# Mutations in an antibody Fv modelled against ribosomal protein uL29

A glutamine on a helix near the N-terminus of the target, large ribosomal subunit protein uL29, lay at the center of the site, surrounded by aromatic side chains of an antibody Fv.

Target sequence: MKMKELQDLTLQELLVKNRDFRQELFNLKLQKASSQLEKTARLKQLRRDIARVETAISQLRKKQKASA

Starting Fv: VH: QVQLQQSGPRLVRPSQTLSLTCAISGDSISSGTYFWSWIRQSPSRGLEWLGRTHAVFPGYNDYAVSVKSRITVNPDTSRNQFTLQLNSVTPEDTALYYCARLKLEGTSWAFDYWGQGTLVTVSS VL: QSALTQPASVSGSPGQSITISCTGTSSDIGRGRGVTWYQQHPDKAPKVLLYYFSKRPSGVSSRFSGSKSGNTASLTISGLQAEDQADYHCSSSTGPGNLVFGGGTKLTVL

This is the structural model for those sequences.
Amino acid sequence: MKMKELQDLTLQELLVKNRDFRQELFNLKLQKASSQLEKTARLKQLRRDIARVETAISQLRKKQKASA
Amino acid sequence: QVQLQQSGPRLVRPSQTLSLTCAISGDSISSGTYFWSWIRQSPSRGLEWLGRTHAVFPGYNDYAVSVKSRITVNPDTSRNQFTLQLNSVTPEDTALYYCARLKLEGTSWAFDYWGQGTLVTVSS
Amino acid sequence: QSALTQPASVSGSPGQSITISCTGTSSDIGRGRGVTWYQQHPDKAPKVLLYYFSKRPSGVSSRFSGSKSGNTASLTISGLQAEDQADYHCSSSTGPGNLVFGGGTKLTVL
Repeated sequence: MKMKELQDLTLQELLVKNRDFRQELFNLKLQKASSQLEKTARLKQLRRDIARVETAISQLRKKQKASA
Repeated sequence: QVQLQQSGPRLVRPSQTLSLTCAISGDSISSGTYFWSWIRQSPSRGLEWLGRTHAVFPGYNDYAVSVKSRITVNPDTSRNQFTLQLNSVTPEDTALYYCARLKLEGTSWAFDYWGQGTLVTVSS
Repeated sequence: QSALTQPASVSGSPGQSITISCTGTSSDIGRGRGVTWYQQHPDKAPKVLLYYFSKRPSGVSSRFSGSKSGNTASLTISGLQAEDQADYHCSSSTGPGNLVFGGGTKLTVL
């Protein structure tokens, strides 16, 4: 996902996306460990998406703390 | 097939709390795949989204600004249902209330399954 | 007041095409925030017709199509049929966590 798309999501949505991405990452790591992974590019893209989502979560939590 | 069955009172006095329940069959709220929402409809305001919950992250709900100070939406995973509580109601809260399943894909939102609707009258 | 503007009513004859507009702002529809269209028959809950401006769920007729231009999303119904007589609603977001519906459009099939 792009950072622009993440700007349109709420904290709850970002938390759900992060959960789903981390579950996919776990499944891909299992496939790689058993030599069944055919789409290695997805693993790299997924790590980038998780990093972007976690950055967006951190930014929103700082913003919500500042406005409390 | 997914079905949403609503229950709750149809008459509520001003200043009291409106409470509605939405029971889910054919899907599990615990899966965490979908968000679960309340929407109301009136002749004067049309369709109005009120708020939503997610069973995995229920403490991070979003609510419409117009009702945010008075609304709570909670999942009940043990009963496979979710609830609406709207405090301090006035006659302006008279409406047909729907629960709905909310699918998010990217930035696209769709309420793809709806309950049967509950007409709630706020009157003394 | 609704943040999304729809005409209150439209009409057409069987076999014609009609278009229903949903107008927002440069910060929602104009920014590319997705629009979902619903059909609602009397005494029924709304049903999804299109999501993300133009994507059609399984089971929805190809007579329903959608587009976006600037700040306006459009629903087009081609080959109008009597059963298309219903209320039509658009929805979108005006910001994170703020989902809104248009005012609704009553379609009359003449």

Binder residues carry the prefix H: (heavy chain) or L: (light chain), target residues carry none, and numbering is sequential along each chain. All structures and binding outcomes described here were computational predictions, not experimental measurements.

In the starting model, that glutamine, Gln12, formed hydrogen bonds with H:Asn61 and the backbone of H:Phe57, while H:Phe35, H:His54 and H:Tyr60 packed around it. H:Arg52 paired with Glu13, and L:Arg31 and L:Arg33 with Asp8.

1. L:Pro96Glu replaced a CDR-L3 proline that rested against Asp8. The mutant was strongly disfavored by the calculation relative to the starting design. No reliable pose emerged, but a carboxylate beside Asp8 may have been repelled.

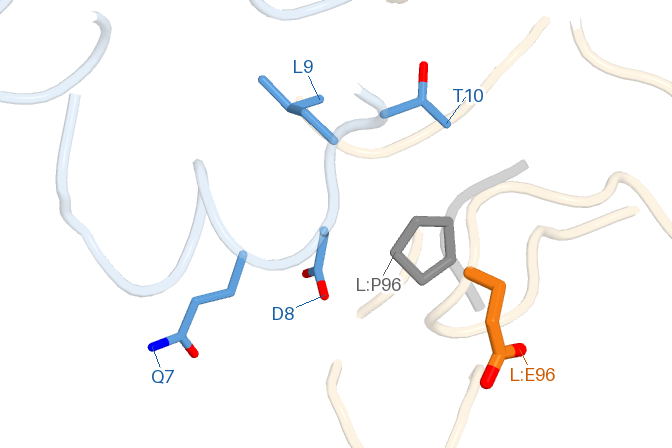
L:Pro96Glu overlaid on the earlier pose, with the old side chain gray, the new one orange, and target residues Gln7 to Thr10 blue. Here and below, any dashes link polar atoms that lie close in one sampled model; the discussion ignores those that don't recur across predictions.

2. L:Gly97Asn added a side chain at the next position, where glycine had grazed Thr10. This was a far poorer predicted binder. The complex could not be placed with confidence; the loop may have needed glycine's small size or backbone freedom.

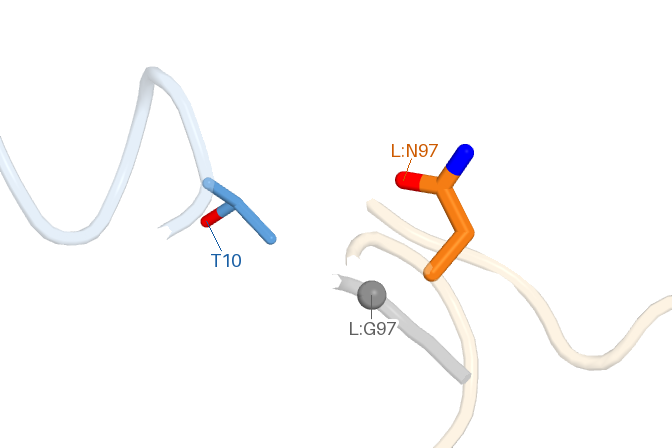
L:Gly97Asn beside target Thr10.

3. H:Phe57Trp enlarged the CDR-H2 ring that lay across Leu15, Val16 and Arg19. The mutant underperformed badly in silico. Tryptophan kept those partners and the backbone hydrogen bond to Gln12, so the contacts did not explain the loss.

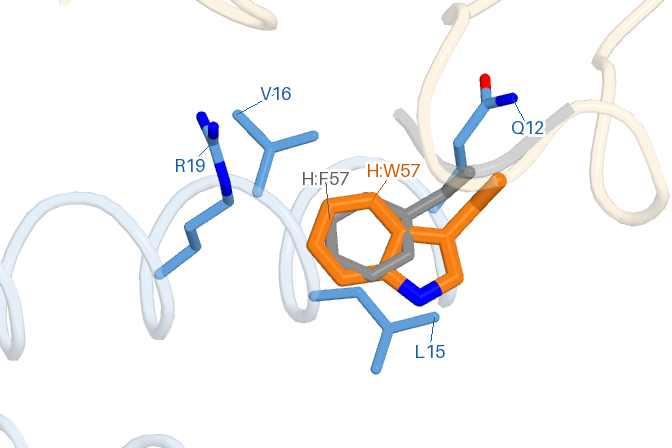
H:Phe57Trp with target Gln12, Leu15, Val16 and Arg19.

4. H:Trp109Arg exchanged a CDR-H3 tryptophan that only brushed Glu13. The modelled interface improved, and this mutant became the best design so far. Arginine formed salt bridges with Asp8 and Glu13 and a hydrogen bond to the Asp8 backbone; H:Leu104 also gained contact with Lys17, and H:Thr107 with Glu5. A long, flexible cation probably suited this acidic patch better than a bulky neutral ring.

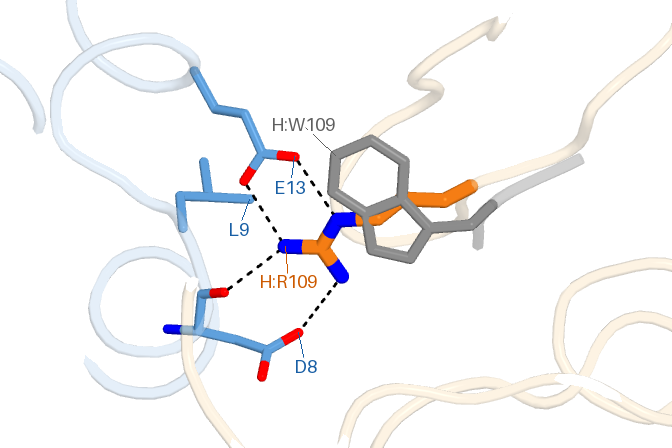
H:Trp109Arg with target Asp8, Leu9 and Glu13.

5. H:Gly32Trp altered a CDR-H1 glycine in marginal contact with Val16 and Arg19. The result was a poorer predicted binder than mutant 4. The indole lay against Arg19 while H:Val56 lost its contact there, suggesting that the new packing displaced existing packing.

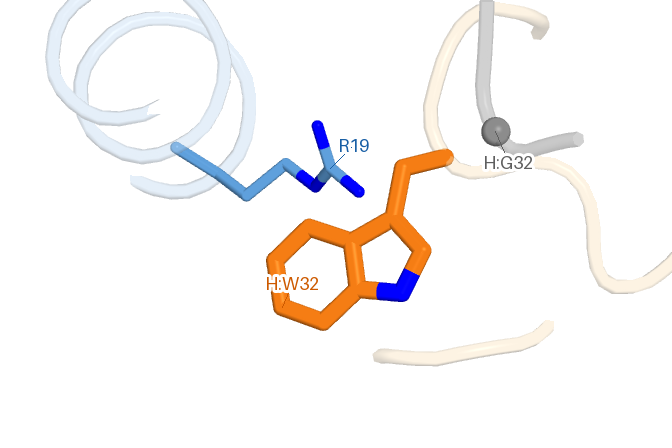
H:Gly32Trp beside target Arg19.

6. H:Arg52Val, H:Gly106Asp and L:Pro96Gln were made together. The CDR-H2 arginine had a hydrogen bond to Thr10 and a salt bridge to Glu13, the CDR-H3 glycine skimmed Met1, Leu9 and Lys17, and the proline sat against Asp8 and Thr10. The combination outperformed mutant 4 in silico and was carried forward as the best design so far. H:Asp106 formed a salt bridge with Lys17, whereas H:Val52 only grazed Gln12 and L:Gln96 only grazed Thr10. The new charge pair may have helped, and H:Arg109 may have made a second arginine at Glu13 dispensable, but the three contributions could not be separated.

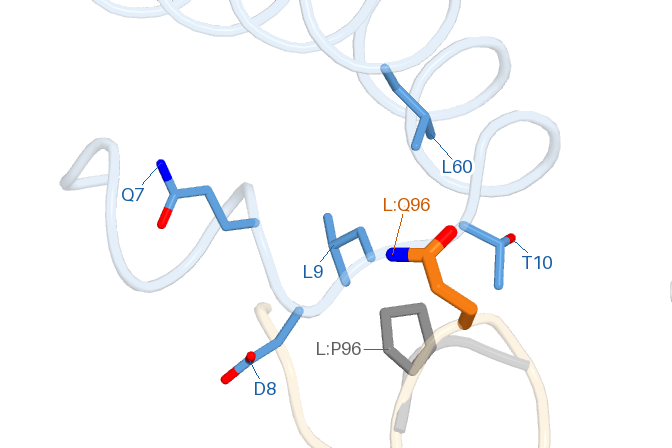
L:Pro96Gln with target Gln7 to Thr10 and Leu60.

7. H:Val52Arg, H:Val56Ser and H:Arg109Trp combined two reversions with a polar substitution in CDR-H2. H:Val52 had scarcely reached Gln12, H:Val56 had leaned on Arg19, and H:Arg109 had engaged Glu13 and the Asp8 backbone. The calculation heavily disfavored this mutant and gave no dependable pose. Loss of the H:Arg109 bonds, the valine packing or both could have been responsible.

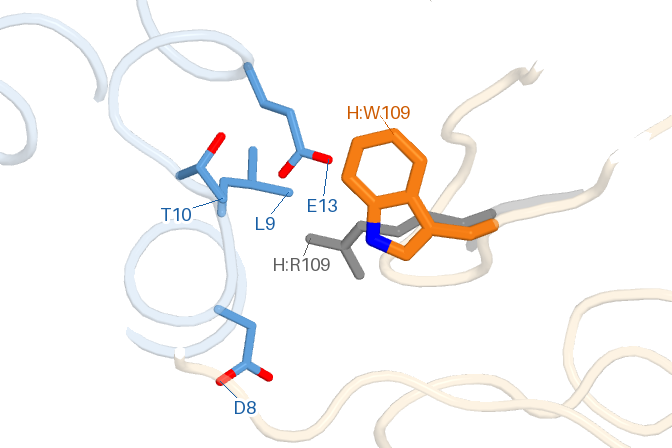
H:Arg109Trp overlaid on the earlier pose, with target Asp8, Leu9, Thr10 and Glu13.

8. H:Gly32Ala added just a methyl group to the glycine bordering Val16 and Arg19. The modelled interface deteriorated relative to mutant 6. Alanine made only faint contact with those residues and Asp20, which offered little explanation; a backbone preference for glycine was one possibility.

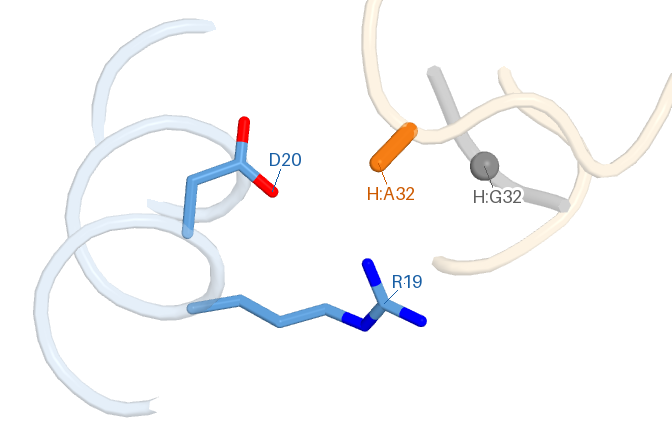
H:Gly32Ala with target Arg19 and Asp20.

9. H:Leu104Met replaced a CDR-H3 leucine packed against Leu9 and Glu13. Predicted binding was much poorer. Methionine contacted Gln12 and Glu13, leaving Leu9, and L:Arg33 lost its packing against Asp8. The branched leucine probably fitted this surface better than an unbranched chain of similar size.

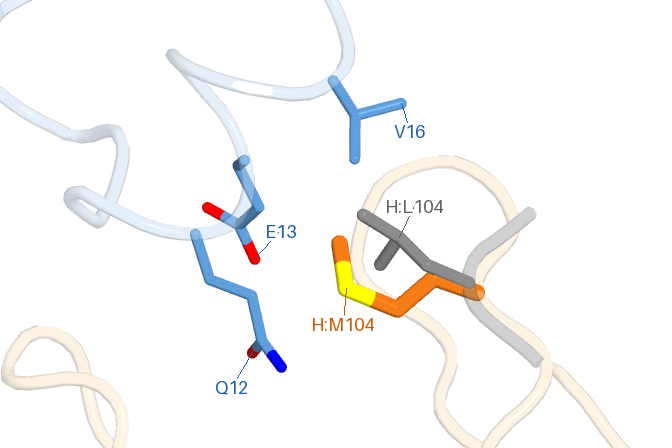
H:Leu104Met with target Gln12, Glu13 and Val16, the old binder overlaid on the new pose.

10. H:Asn61Ser shortened the CDR-H2 side chain that hydrogen-bonded to Gln12. The modelled interface deteriorated sharply. Serine made no consistent target contact, and Gln12 also lost the H:His54 packing and the H:Phe57 backbone bond. New contacts, from H:Phe57 to Gln12 and from the H:Asp106 backbone to Lys17, did not compensate. Asparagine seemed to hold Gln12 in position for its other partners.

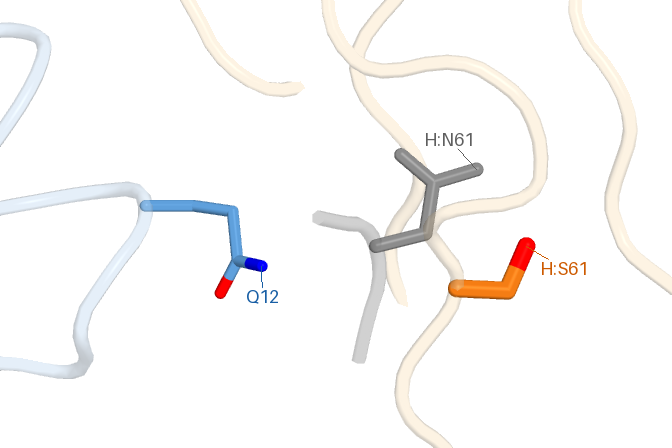
H:Asn61Ser beside target Gln12.

11. H:Arg109Tyr put a neutral ring in place of the arginine bonded to Glu13 and the Asp8 backbone. In silico, the mutant underperformed by a wide margin. Tyrosine hydrogen-bonded to Thr10 and Glu13 and packed against Gln12 and Glu13, but the pose shifted. H:Gly32 and H:Leu104 gained contacts, while H:Phe35 lost Glu13 and H:His54 lost Gln12 and Val16. Neutral hydrogen bonds apparently could not replace the charged anchor.

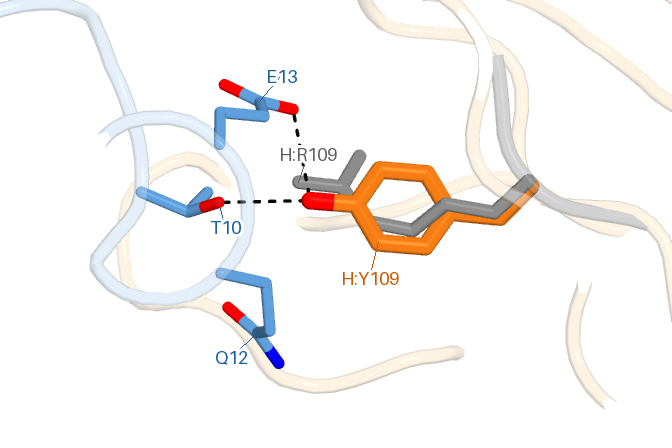
H:Arg109Tyr with target Thr10, Gln12 and Glu13, the old binder overlaid on the new pose.

12. H:His54Leu, H:Asp106Arg and L:Gln96Ile changed the histidine lying on Gln12 and Val16, the aspartate paired with Lys17, and the glutamine near Thr10. This mutant was a much poorer predicted binder, with no trustworthy pose. A positive charge facing Lys17 and removal of a polar ring from Gln12 were both plausible causes, though neither was tested alone.

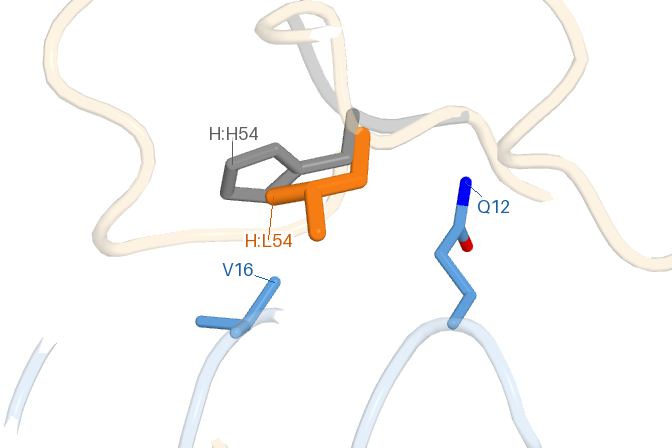
H:His54Leu overlaid on the earlier pose, with target Gln12 and Val16.

13. H:Arg109Trp, this time alone, removed the side chain that held Glu13 and the Asp8 backbone. It was strongly disfavored by the calculation, and the pose was unresolved. The starting design had accommodated this tryptophan, perhaps because H:Arg52 then paired with Glu13. However, restoring H:Arg52 alongside H:Val56Ser had not been sufficient in mutant 7.

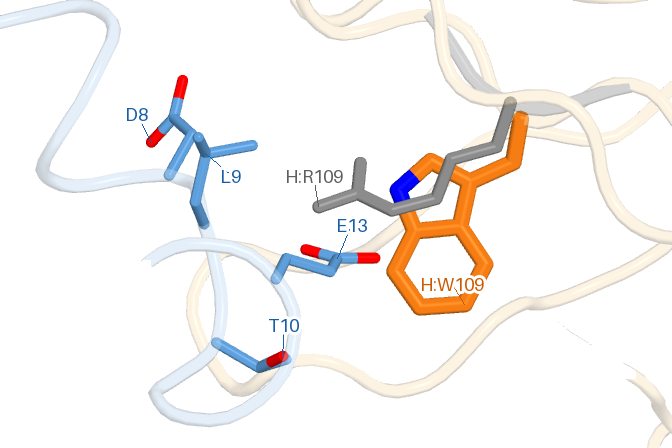
H:Arg109Trp and target Asp8, Leu9, Thr10 and Glu13, with the mutant superposed on the earlier pose.

14. H:Gly32Tyr placed a phenol where glycine lightly touched Val16 and Arg19. The mutant underperformed the best design so far in silico. Tyrosine packed against Arg19 and hydrogen-bonded to it, but H:Val56 and H:Phe57 both lost their contact with that residue. Since alanine and tryptophan had also been disfavored, this position seemed to need glycine's compactness or flexibility.

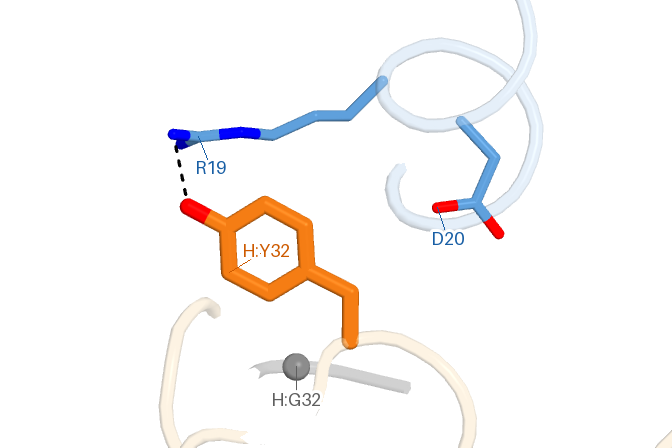
H:Gly32Tyr with target Arg19 and Asp20.

15. H:Ser31His, H:Thr53Asn and H:His54Leu spanned CDR-H1 and CDR-H2. The serine and threonine had made glancing contact with Arg19 and Gln12, respectively, and the histidine had packed against Gln12 and Val16. The modelled interface deteriorated severely, leaving no reliable pose. H:His54Leu was shared with mutant 12, which cast suspicion on it without isolating its effect.

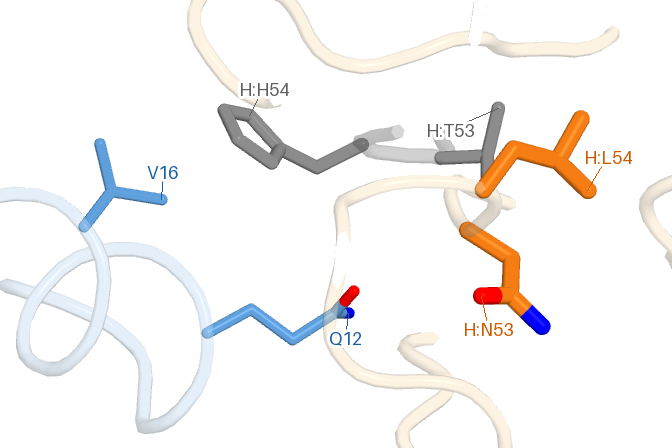
H:His54Leu and H:Thr53Asn with target Gln12 and Val16.

16. H:Phe57Tyr added a hydroxyl to the ring covering Leu15, Val16 and Arg19. Predicted binding was essentially unchanged, and phenylalanine was retained. Tyrosine preserved the packing and the backbone bond to Gln12. Taken with mutant 3, this suggested that a single six-membered ring fitted better than an indole.

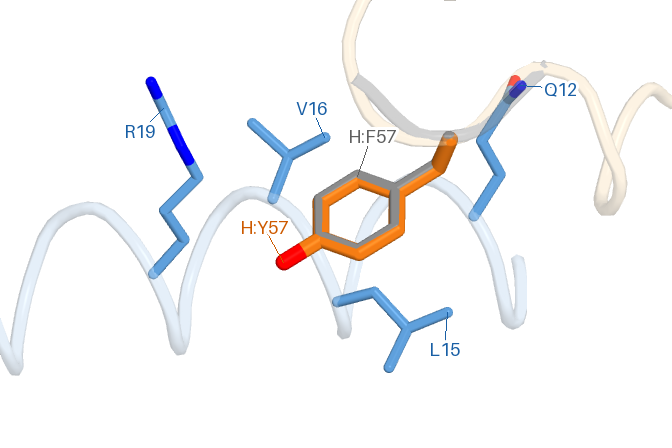
H:Phe57Tyr with target Gln12, Leu15, Val16 and Arg19.

17. H:Asp106Glu lengthened the acidic side chain paired with Lys17. The calculation rated the mutant about level with the best design so far, so aspartate stayed. Glutamate rested against Met1 and gave up the salt bridge, implying that this charge pair was not essential.

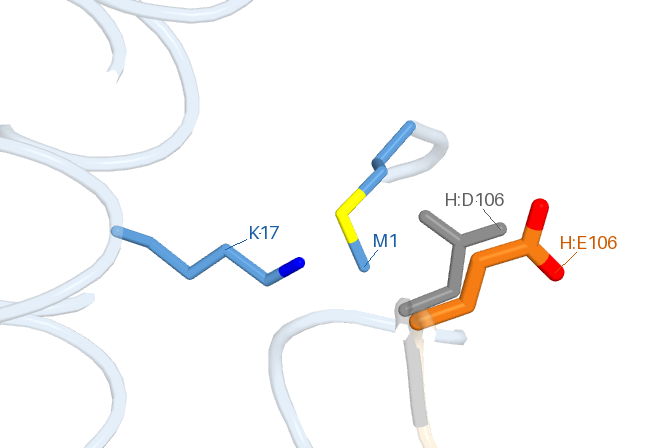
H:Asp106Glu with target Met1 and Lys17.

The best design overall was mutant 6, carrying H:Arg52Val, H:Gly106Asp, H:Trp109Arg and L:Pro96Gln. It was a far better predicted binder than the starting Fv, and its interface was modelled with moderate confidence.

Final Fv: VH: QVQLQQSGPRLVRPSQTLSLTCAISGDSISSGTYFWSWIRQSPSRGLEWLGVTHAVFPGYNDYAVSVKSRITVNPDTSRNQFTLQLNSVTPEDTALYYCARLKLEDTSRAFDYWGQGTLVTVSS VL: QSALTQPASVSGSPGQSITISCTGTSSDIGRGRGVTWYQQHPDKAPKVLLYYFSKRPSGVSSRFSGSKSGNTASLTISGLQAEDQADYHCSSSTGQGNLVFGGGTKLTVL

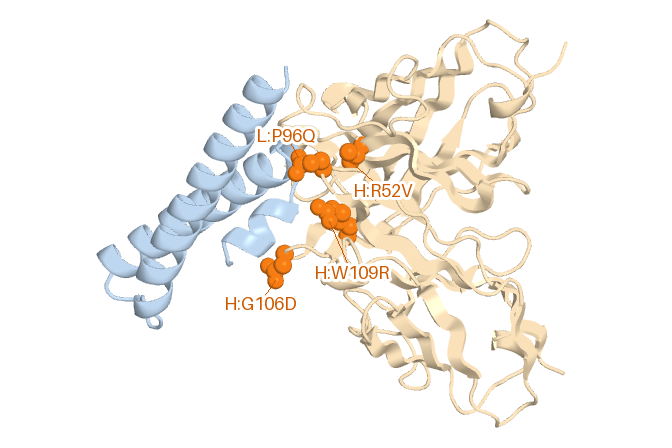
The final complex, with the target pale blue, the binder pale orange, and side chains that differ from the start as orange spheres.

The predictions favored a binder that enclosed Gln12 and the neighboring Leu11, Leu15 and Val16 with the rings of H:Phe35, H:His54, H:Tyr60 and either phenylalanine or tyrosine at H:57, while H:Asn61 supplied an amide partner for Gln12. The acidic patch was best met by cations, with H:Arg109 at Glu13 and the Asp8 backbone, and L:Arg31 and L:Arg33 at the Asp8 carboxylate. Branched aliphatic side chains, H:Leu104 against Leu9 and Glu13 and H:Val56 against Arg19, extended the packing, and either acidic residue served at H:106. The calculations argued against adding a side chain at H:32, tryptophan at H:57, serine at H:61, methionine at H:104, aromatic replacements for H:Arg109, glutamate at L:96 and asparagine at L:97.